# Reading a Nanobody Interface on a Streptomyces SH3b Domain-Containing Protein

The surface covered here is a shallow, mostly uncharged patch built from strands and the loops beside them. It offers a tyrosine, a valine, a threonine and several small residues, with an acidic side chain at one edge. Small residues leave little to grip, so a binder must rely on close packing and on hydrogen bonds to exposed backbone. The target is an SH3b domain-containing protein from Streptomyces, and the binder is a nanobody, a single antibody domain that makes contact mainly through three loops, CDR1 to CDR3. Structures and outcomes alike are computed, not measured, and real binding may differ.

Target sequence: MWAAVALPLLAGSAILTAAPSAGAATTGTAACTHPSWRDVDTGTGYLLNRDGSAPLRSGPNAECSTNITVFSGRLSYDCYVVNSAGNTWTHAQYDDTGTRGWIWDGNLNDGGAQTPC

Starting nanobody sequence: QVQLVESGGGLVQAGGSLRLSCAASGFTVGRVHAHWYRQAPGKEREWVAAIFRGKAEPHYADSVKGRFTISRDNAKNTVYLQMNSLKPEDTAVYYCNVQYYASPRILDEYWGQGTQVTVSS

Predicted starting complex, target first:
Amino acid sequence: MWAAVALPLLAGSAILTAAPSAGAATTGTAACTHPSWRDVDTGTGYLLNRDGSAPLRSGPNAECSTNITVFSGRLSYDCYVVNSAGNTWTHAQYDDTGTRGWIWDGNLNDGGAQTPC
Amino acid sequence: QVQLVESGGGLVQAGGSLRLSCAASGFTVGRVHAHWYRQAPGKEREWVAAIFRGKAEPHYADSVKGRFTISRDNAKNTVYLQMNSLKPEDTAVYYCNVQYYASPRILDEYWGQGTQVTVSS
């Protein structure tokens, strides 16, 4: 049994997580937040699914707009936060383009930055 | 196969304390992201606390910071939620949730069945 979830598994999709969640959306959409960040984590990583893609977003929520879509290239981590749904998101630079943004740690091969913002 | 069993819920007076347990089998609790969520009647499920694999510190929702403490005991393969200074608004079914790597490339998620906490004024 797995909740569906849509597993946000936590991407902020379904139930769990975020279920973006159905519930949240129904009572009004949570605004995208823009927490402060600092370049304090020296880690790097890649998408967990190296054949796939994931958004690098303007804030640490699935509702936030996409700055750029990342692929197999390296991400240099800045720091992480926990959003209100309980999911960790890493602020990172996509090294191929220099673009920064927030990516859900579930998309990352090593679980993302280890240093909080 | 992963299984999670919550226990420790019950009826308690406001200002009291309870400790919830989430006993796990099929994986080691030290290698997962472990969460507690709660759902009050007629409300959406909300996140309460977590220990994340690879992060040094536990994290808490603002509504419970300073009152609740998440911890784990690897020898008993159990995650705990110590709830102090309980308020009527903490009344809910509390669910344990884990996310673990079923293989090096697959991150899976499992839920317990929940334990009721009722805080009377």
């Amino acid at each position: 049994m797995w909740a569906a979830v849509a597993l946000p598994l936590l991407a902020g999709s379904a139930i769990l997580t975020a279920a973006p969640s159905a519930g949240a959306a129904t009572t009004g959409t949570a605004a995208c937040t823009h927490p402060s960040w600092r370049d304090v984590d020296t880690g790097t990583g890649y998408l967990l699914n190296r054949d796939g893609s994931a958004p690098l977003r303007s804030g640490p929520n699935a509702e936030c707009s996409t700055n750029i879509t990342v692929f197999s290239g390296r991400l240099s981590y800045d720091c992480y936060v926990v959003n209100s749904a309980g999911n960790t998101w890493t602020h990172a630079q996509y090294d191929d383009t220099g673009t920064r943004g927030w990516i859900w740690d579930g998309n990352l091969n090593d679980g993302g930055a280890q240093t909080p913002c | 196969q992963v299984q999670l069993v919550e226990s420790g819920g019950g009826l308690v007076q406001a200002g009291g304390s309870l400790r919830l347990s989430c006993a796990a089998s099929g994986f080691t609790v030290g290698r997962v992201h472990a969460h507690w969520y709660r759902q009050a009647p007629g409300k959406e499920r909300e996140w309460v606390a977590a220990i994340f694999r690879g992060k040094a510190e536990p994290h808490y929702a603002d509504s419970v910071k300073g009152r609740f403490t998440i911890s784990r005991d690897n020898a008993k393969n159990t995650v705990y939620l110590q709830m102090n200074s309980l308020k009527p608004e903490d009344t809910a079914v509390y669910y344990c949730n884990v996310q673990y790597y079923a293989s090096p490339r697959i991150l899976d998620e499992y839920w317990g069945q929940g334990t009721q906490v009722t805080v009377s004024s």

Numbering runs sequentially along each chain, not by an antibody scheme. In the starting design, framework residues Y37 and W47 and CDR2 residues F52, K55 and H59 carry the main contacts. Binder W47 packs on target V82, A85 and G86, while the side chain of binder Y37 hydrogen-bonds to the backbone of target A85. Each design below is compared with the template, meaning the best design so far.

## 1. K55R/L107S

This design changes K55 in CDR2 to arginine and L107 in CDR3 to serine. It comes out far behind in the prediction, and the template stays. In the template, K55 packs on target Y80 and T88, forms a salt bridge with target D105, and reaches the backbone of target G111 and A113 with side-chain hydrogen bonds. L107 has no steady contact. The model finds no reliable placement for the edited binder. Arginine keeps the positive charge but is bulkier, which may not suit so closely engaged a site, though the paired edits cannot be separated.

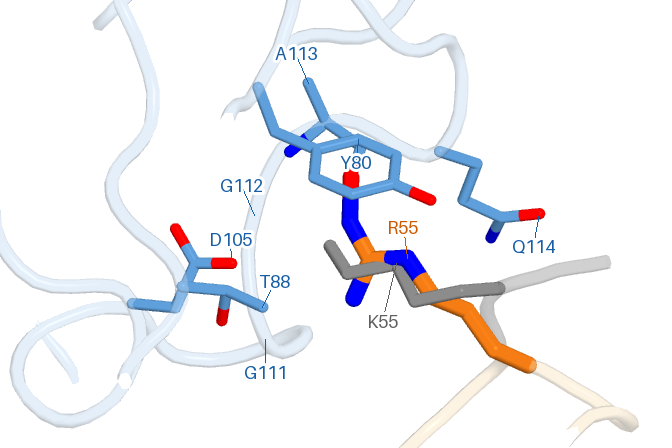
K55R, with the old side chain in gray, the new one in orange and target residues in blue, including Y80, T88 and D105. These views use one predicted model apiece and draw its polar contacts as dashes; a bond that most other predictions lack is treated as absent in the text.

## 2. K55Y/Y101H/E109F

Here K55 becomes tyrosine, and two CDR3 residues change as well: Y101 to histidine and E109 to phenylalanine. Predicted affinity is far lower, so the template is kept. Neither CDR3 residue holds a steady target contact beforehand, whereas K55 has its full set. Tyrosine could offer an aromatic face to target Y80, but it has no positive charge to pair with target D105. That loss probably contributes, although no dependable pose emerges and three edits share the result.

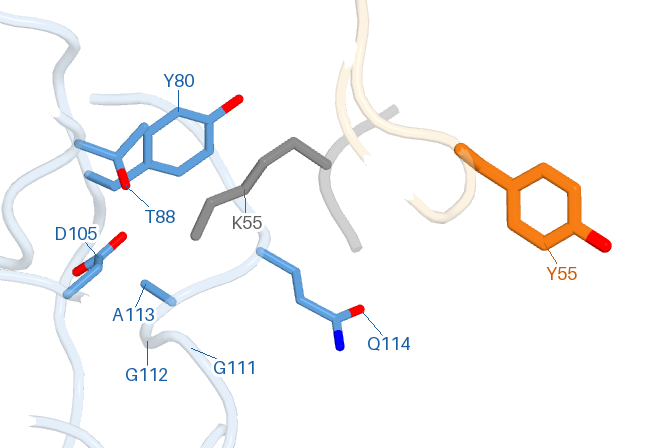
K55Y, laid onto the earlier design's pose, near target Y80, T88 and D105.

## 3. K55L/H59N/N97I

This design puts leucine at 55, asparagine in place of H59 in CDR2, and isoleucine in place of N97 in CDR3. The calculation strongly disfavors it, and the template is unchanged. Before the edits, H59 hydrogen-bonds to target Y80 and packs on Y80 and V82, while N97 touches nothing steadily. Leucine can pack, but it can neither pair with target D105 nor hydrogen-bond through its side chain, a likely handicap here. The binder's new position is not predicted with confidence, so the separate effects stay unknown.

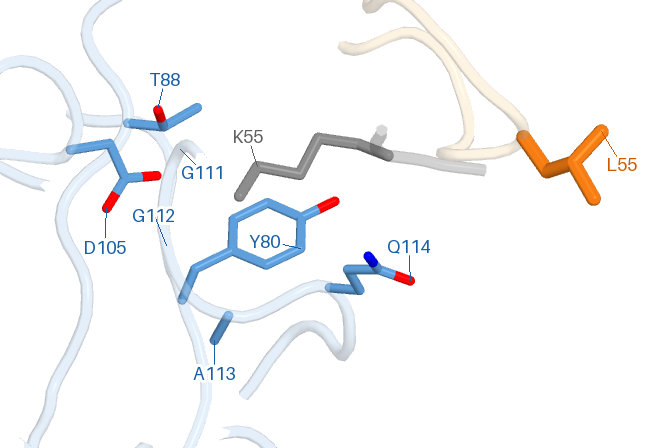
K55L, laid onto the earlier design's pose, beside target Y80, T88 and D105.

## 4. K55R/P104G

Arginine returns at 55, this time with P104 in CDR3 changed to glycine. Predicted affinity again decreases greatly, and the template stands. P104 only grazes target L48, so the larger set of contacts at stake belongs to K55. As both residues at 55 are positively charged, charge alone does not seem to meet the needs of this site. Glycine also makes the loop more flexible, and without a trustworthy pose the two effects cannot be told apart.

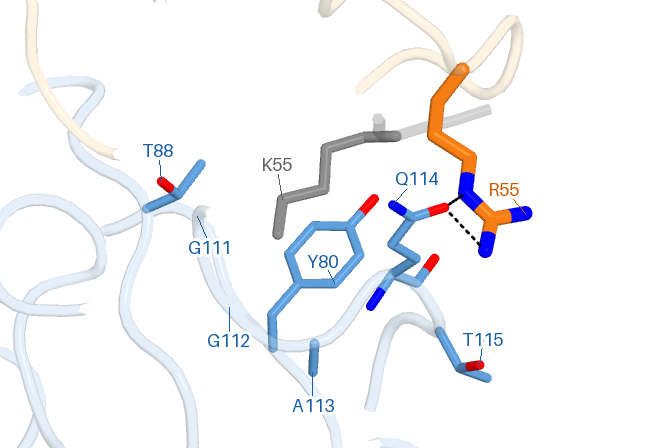
K55R near target Y80, T88, G111 and A113.

## 5. R105H/E109Y/Y110R

All three edits fall in CDR3: R105 to histidine, E109 to tyrosine and Y110 to arginine. The prediction places this design level with the template, which is retained. R105 begins with a glancing touch on target L48; H105 instead hydrogen-bonds through its side chain to the backbone of L48. Y109 gains packing on target P20, while position 110 lacks a steady contact before and after. The pose also shifts. The new contacts bring no net predicted gain, and nothing in them shows what offsets them.

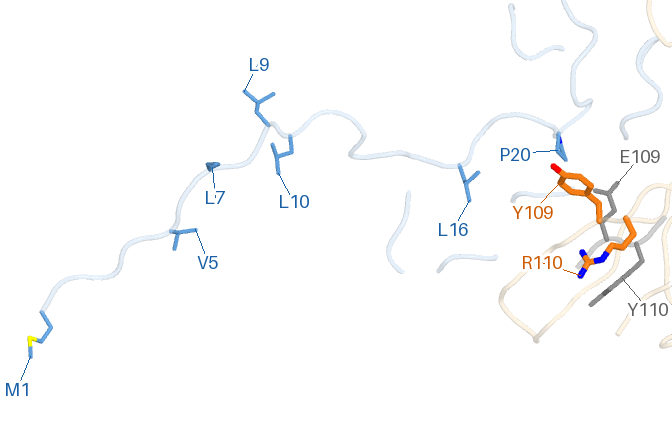
E109Y and Y110R near target L16 and P20.

## 6. G54H

A single edit replaces G54 in CDR2 with histidine. The design comes out ahead in the prediction and becomes the new template. G54 merely brushes target Q114. H54 packs on target G111, and its backbone hydrogen-bonds to Q114, as the whole pose shifts. Glycine has no side chain to cover the target, so the added surface of histidine plausibly helps. The hydrogen bond is made by the main chain, and so is not a direct product of the histidine ring.

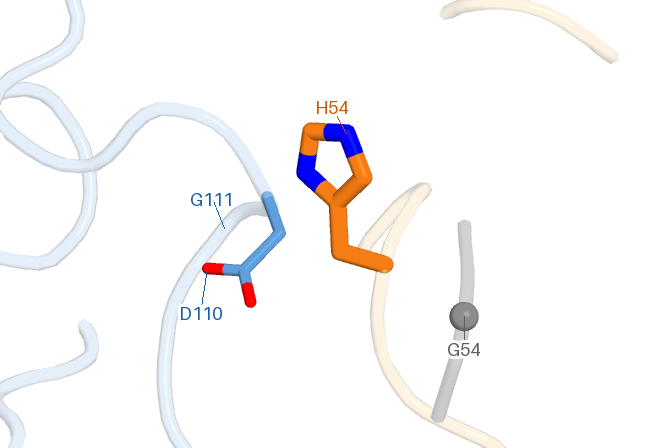
G54H beside target D110 and G111.

## 7. F52Y

The edit changes F52 in CDR2 to tyrosine, adding one hydroxyl group to the aromatic ring. Predicted affinity is far lower, and the H54 template remains. F52 packs on target V82, G86 and T88, a mostly nonpolar setting. Tyrosine keeps the ring but makes its end polar. Since the model does not settle on a clear pose, the contacts cannot show why so small a change weighs so much.

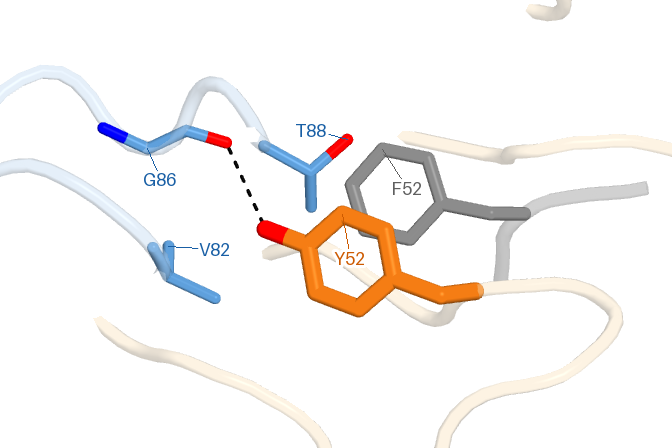
F52Y near target V82, G86 and T88.

## 8. Y101K

Y101 in CDR3 becomes lysine. This design is heavily disfavored by the calculation, and the template does not change. Y101 makes only light contact with target L16, so little direct contact is there to lose. Lysine replaces an aromatic ring with a flexible, charged chain, which probably suits a nonpolar neighbor less well. With the edited complex poorly defined, that remains a tentative reading.

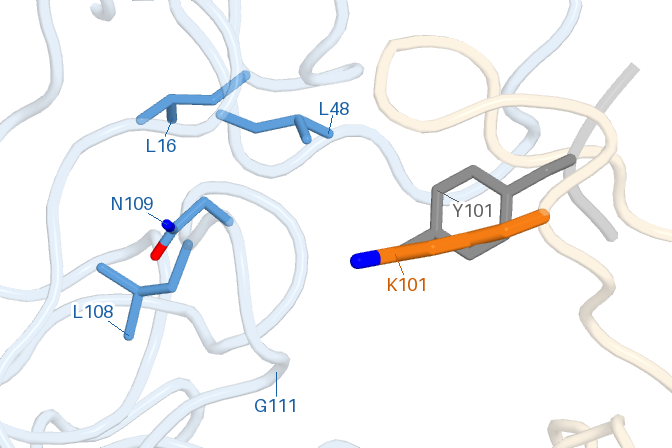
Y101K near target L16 and L48.

## 9. T28D/Y110R

T28 in CDR1 becomes aspartate, and Y110 in CDR3 becomes arginine. Predicted affinity is higher, and both edits pass into the template. Neither position touches the target steadily before or after, although the pose shifts. The direct contacts therefore do not explain the gain. The edits add one negative and one positive charge, but which of them matters, or whether both do, is unresolved.

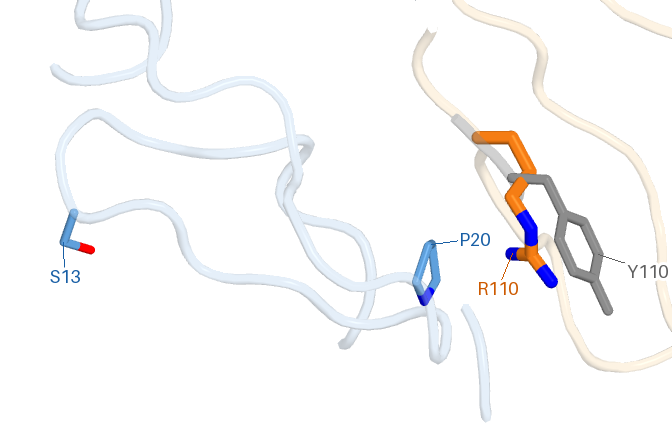
Y110R near target S13 and P20.

## 10. F52Y/D108Y

Tyrosine is placed at 52 again, together with tyrosine for D108 in CDR3. The design falls far behind in the prediction, leaving the template as it was. Y52 keeps the packing on target V82, G86 and T88, and its side chain adds a hydrogen bond to the backbone of G86. D108, which had only skimmed target A19, gives way to a tyrosine that packs on target W2 and A4. The pose moves too. Locally the contacts look richer, so they do not account for the poor result.

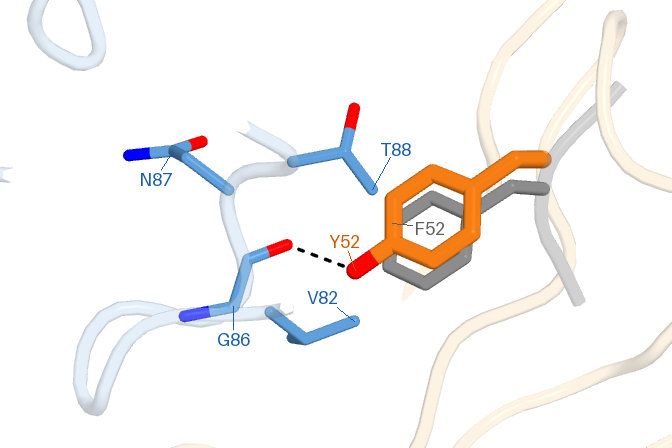
F52Y near target V82, G86 and T88.

## 11. A34I/F52Y/D108Y

The same two tyrosines are joined by isoleucine for A34 in CDR1. Predicted affinity decreases greatly, and the template is kept. A34 has no steady contact with the target, F52 packs on target V82, G86 and T88, and D108 just reaches A19. Isoleucine is larger than alanine, yet no reliable arrangement is predicted in which to judge its effect. The design gives no separate verdict on any of the three edits.

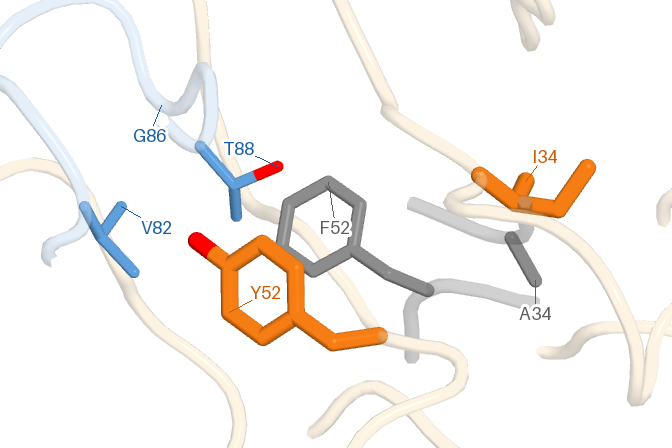
F52Y and A34I, with target V82, G86 and T88.

## 12. F52Y

Tyrosine at 52 now stands alone in the template that carries D28, H54 and R110. It comes out far behind in the prediction, and F52 is retained. Y52 hydrogen-bonds through its side chain to the backbone of target G86 and still packs on T88, but the packing on V82 and G86 is gone and the pose has shifted. Losing nonpolar contact with V82 may cost more than the hydrogen bond returns.

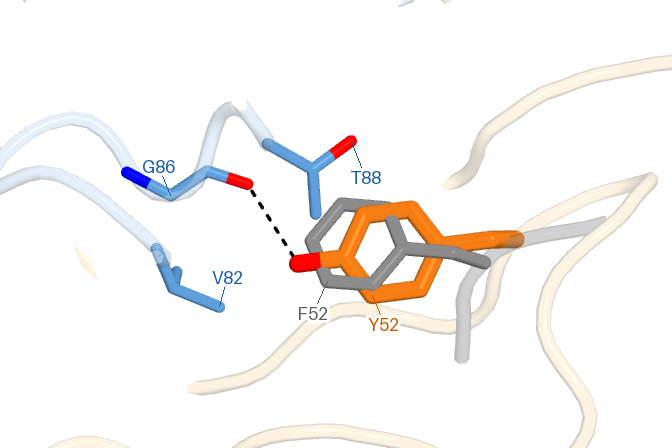
F52Y in the later template, near target V82, G86 and T88.

## 13. A102S/E109M

Two CDR3 edits are made together: A102 to serine and E109 to methionine. Predicted affinity is essentially unchanged, and the template stays. Position 102 has no steady contact in either design. E109 packs on target P20, while M109 only skims T17 after a shift in pose. Trading this packing for a weaker touch makes little predicted difference, which suggests that the contact with P20 is not critical in this template.

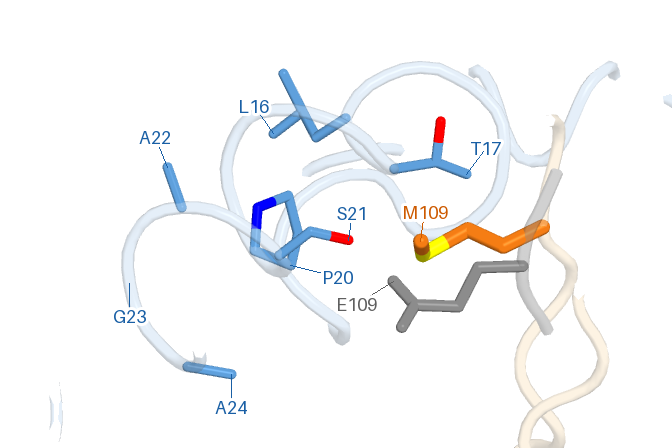
E109M near target T17 and P20.

## 14. P104Y/D108M/E109M

Three CDR3 residues change: P104 to tyrosine, D108 to methionine and E109 to methionine. The calculation disfavors the design by a large margin, and the template holds. Y104 packs on target N49, M108 on W2 and A4, and M109 forms a backbone-to-backbone hydrogen bond with A3. Binder V2, F27 and V98 also gain packing on W2. In exchange, the binder loses packing of Y101 on target L48, R105 on N49 and L107 on W104. The shifted pose appears to trade one set of contacts for a less favorable one, with no single edit to blame.

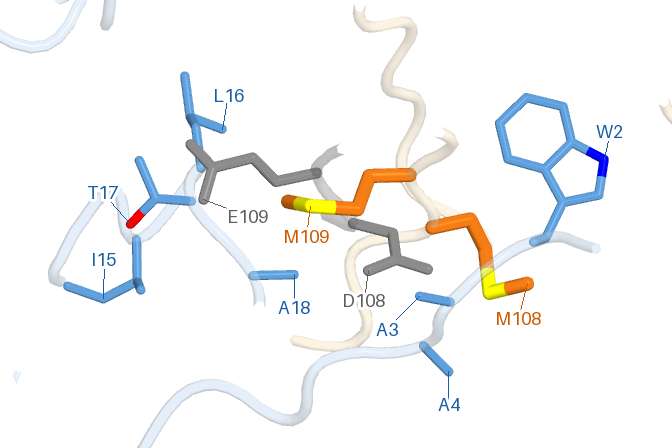
D108M and E109M near target W2, A3 and A4.

## 15. R105K

R105 in CDR3 becomes lysine, another positively charged residue. The prediction ranks it about equal to the template, which is not replaced. R105 both hydrogen-bonds to target N49 and packs on it; K105 keeps only the packing, in a shifted pose. The similar outcome suggests that the hydrogen bond to N49 adds little here, or that small changes elsewhere make up for it.

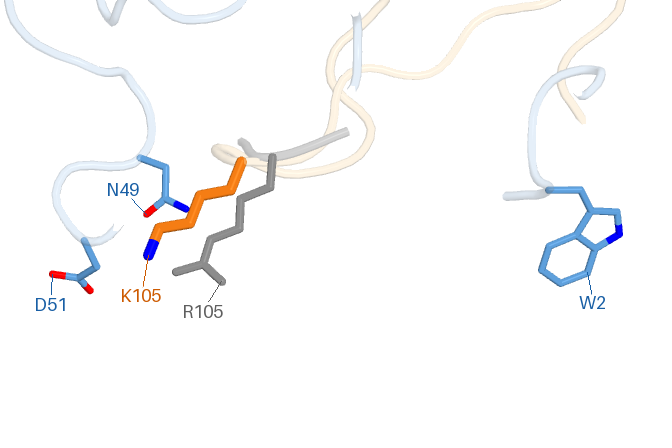
R105K near target N49.

## 16. F52Y/A56S/Q99R

Tyrosine at 52 is combined with serine for A56 in CDR2 and arginine for Q99 in CDR3. Predicted affinity increases, and all three edits enter the template. Y52 keeps its packing on target V82, G86 and T88 and adds a side-chain hydrogen bond to the backbone of G86. Position 56 just meets Q114 before and after. Q99 had only a slight contact with target N87; R99 hydrogen-bonds to N87 and packs on L16 and P20. With the shift in pose, binder Y37 packs on A22, I106 packs on I15, and L107 forms a backbone-to-backbone hydrogen bond with L16.

F52Y alone did badly in this same template, so its companions matter. The longer, charged arginine plausibly helps by reaching more of the target, but A56S has not been tested apart from it.

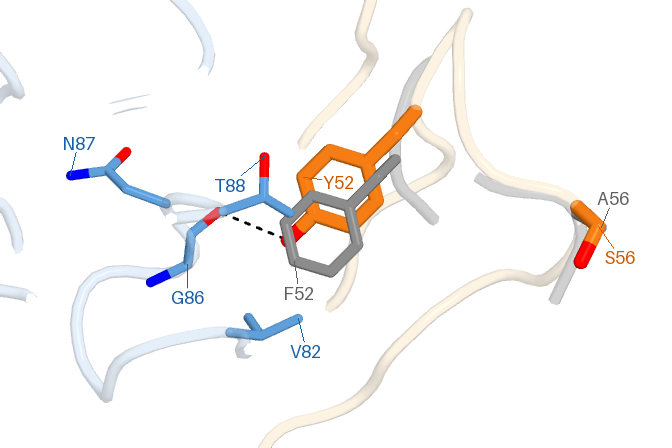
F52Y and A56S near target V82, G86, N87 and T88.

## 17. D108Y

D108 in CDR3 becomes tyrosine, with no other edit. Predicted affinity is clearly lower, and D108 stays in the template. Aspartate lightly touches target S13, A14 and I15, whereas Y108 has no steady contact. The pose shifts: Y100 gains packing on target W2, Y101 on W104 and P104 on L48, while Y37 loses A22 and R99 loses L16 and P20. The bulk of tyrosine may disturb this part of the interface, and the new contacts do not make up the predicted loss.

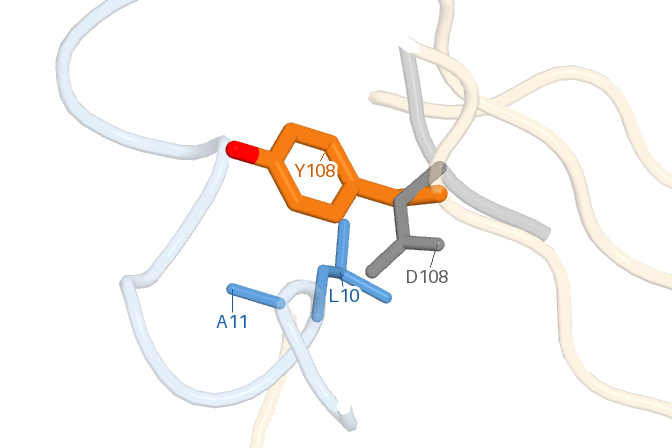
D108Y, with the old binder laid onto the new pose, near target L10 and A11.

## 18. S103A/E109M

The edits are alanine for S103 and methionine for E109, both in CDR3. This design comes out far behind in the prediction, so the template is unchanged. S103 has no steady contact. E109 packs on target L16 and forms a backbone-to-backbone hydrogen bond with A14. Methionine removes the negative charge, but a backbone bond does not depend directly on side-chain chemistry. As no firm pose is predicted and the edits come as a pair, the cause stays open.

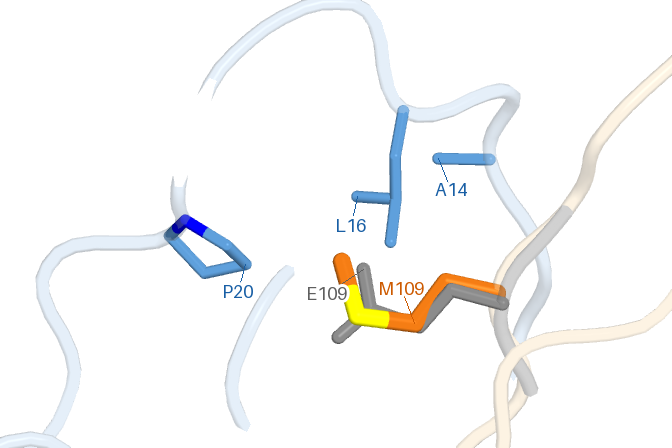
E109M, laid onto the earlier design's pose, near target A14, L16 and P20.

## The best design

The best design is the template formed by F52Y/A56S/Q99R. Relative to the start it carries T28D, F52Y, G54H, A56S, Q99R and Y110R, and its predicted affinity is far higher.

Final nanobody sequence: QVQLVESGGGLVQAGGSLRLSCAASGFDVGRVHAHWYRQAPGKEREWVAAIYRHKSEPHYADSVKGRFTISRDNAKNTVYLQMNSLKPEDTAVYYCNVRYYASPRILDERWGQGTQVTVSS

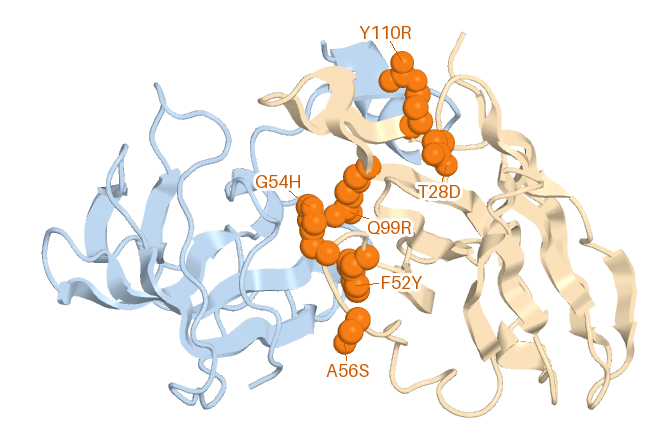
The whole final complex, with the target in pale blue, the binder in pale orange and the side chains that differ from the start as orange spheres.

## What this target wants from a binder

The predictions favor a CDR2 that lies closely on the strands and reaches the neighboring loop. Position 55 is best left as lysine, which packs on target Y80 and T88, pairs with D105 and hydrogen-bonds to the backbone of G111 and A113. Arginine, tyrosine and leucine all fare far worse there, though always alongside other edits. Histidine at 54 is favored on its own evidence. H59 suits target Y80 and V82, but its one replacement was tested only in company.

Position 52 needs an aromatic ring against target V82, G86 and T88. Tyrosine is favored only together with A56S and Q99R; without them, phenylalanine is the safer choice. A hydrogen bond gained at this position is no guarantee of a better prediction.

From the framework, W47 packs on target V82, A85 and G86, and Y37 bonds to the backbone of A85 and packs on A22. In CDR3, a long, positively charged side chain at 99 can reach target N87, L16 and P20, although its own share of the gain is unproven. An aromatic residue at 101 is preferred over lysine. Position 105 tolerates lysine in place of arginine.

The predictions advise against tyrosine at 108, and methionine there also fared badly in a group of edits. Position 109 is less clear: tyrosine and methionine each appear in a design level with its template, but methionine also appears in designs that fall far behind. The benefit of T28D/Y110R is best treated as belonging to the pair, since neither residue touches the target steadily when they are introduced. Above all, new contacts are worth having only if the pose they bring preserves the packing and hydrogen bonds already in place.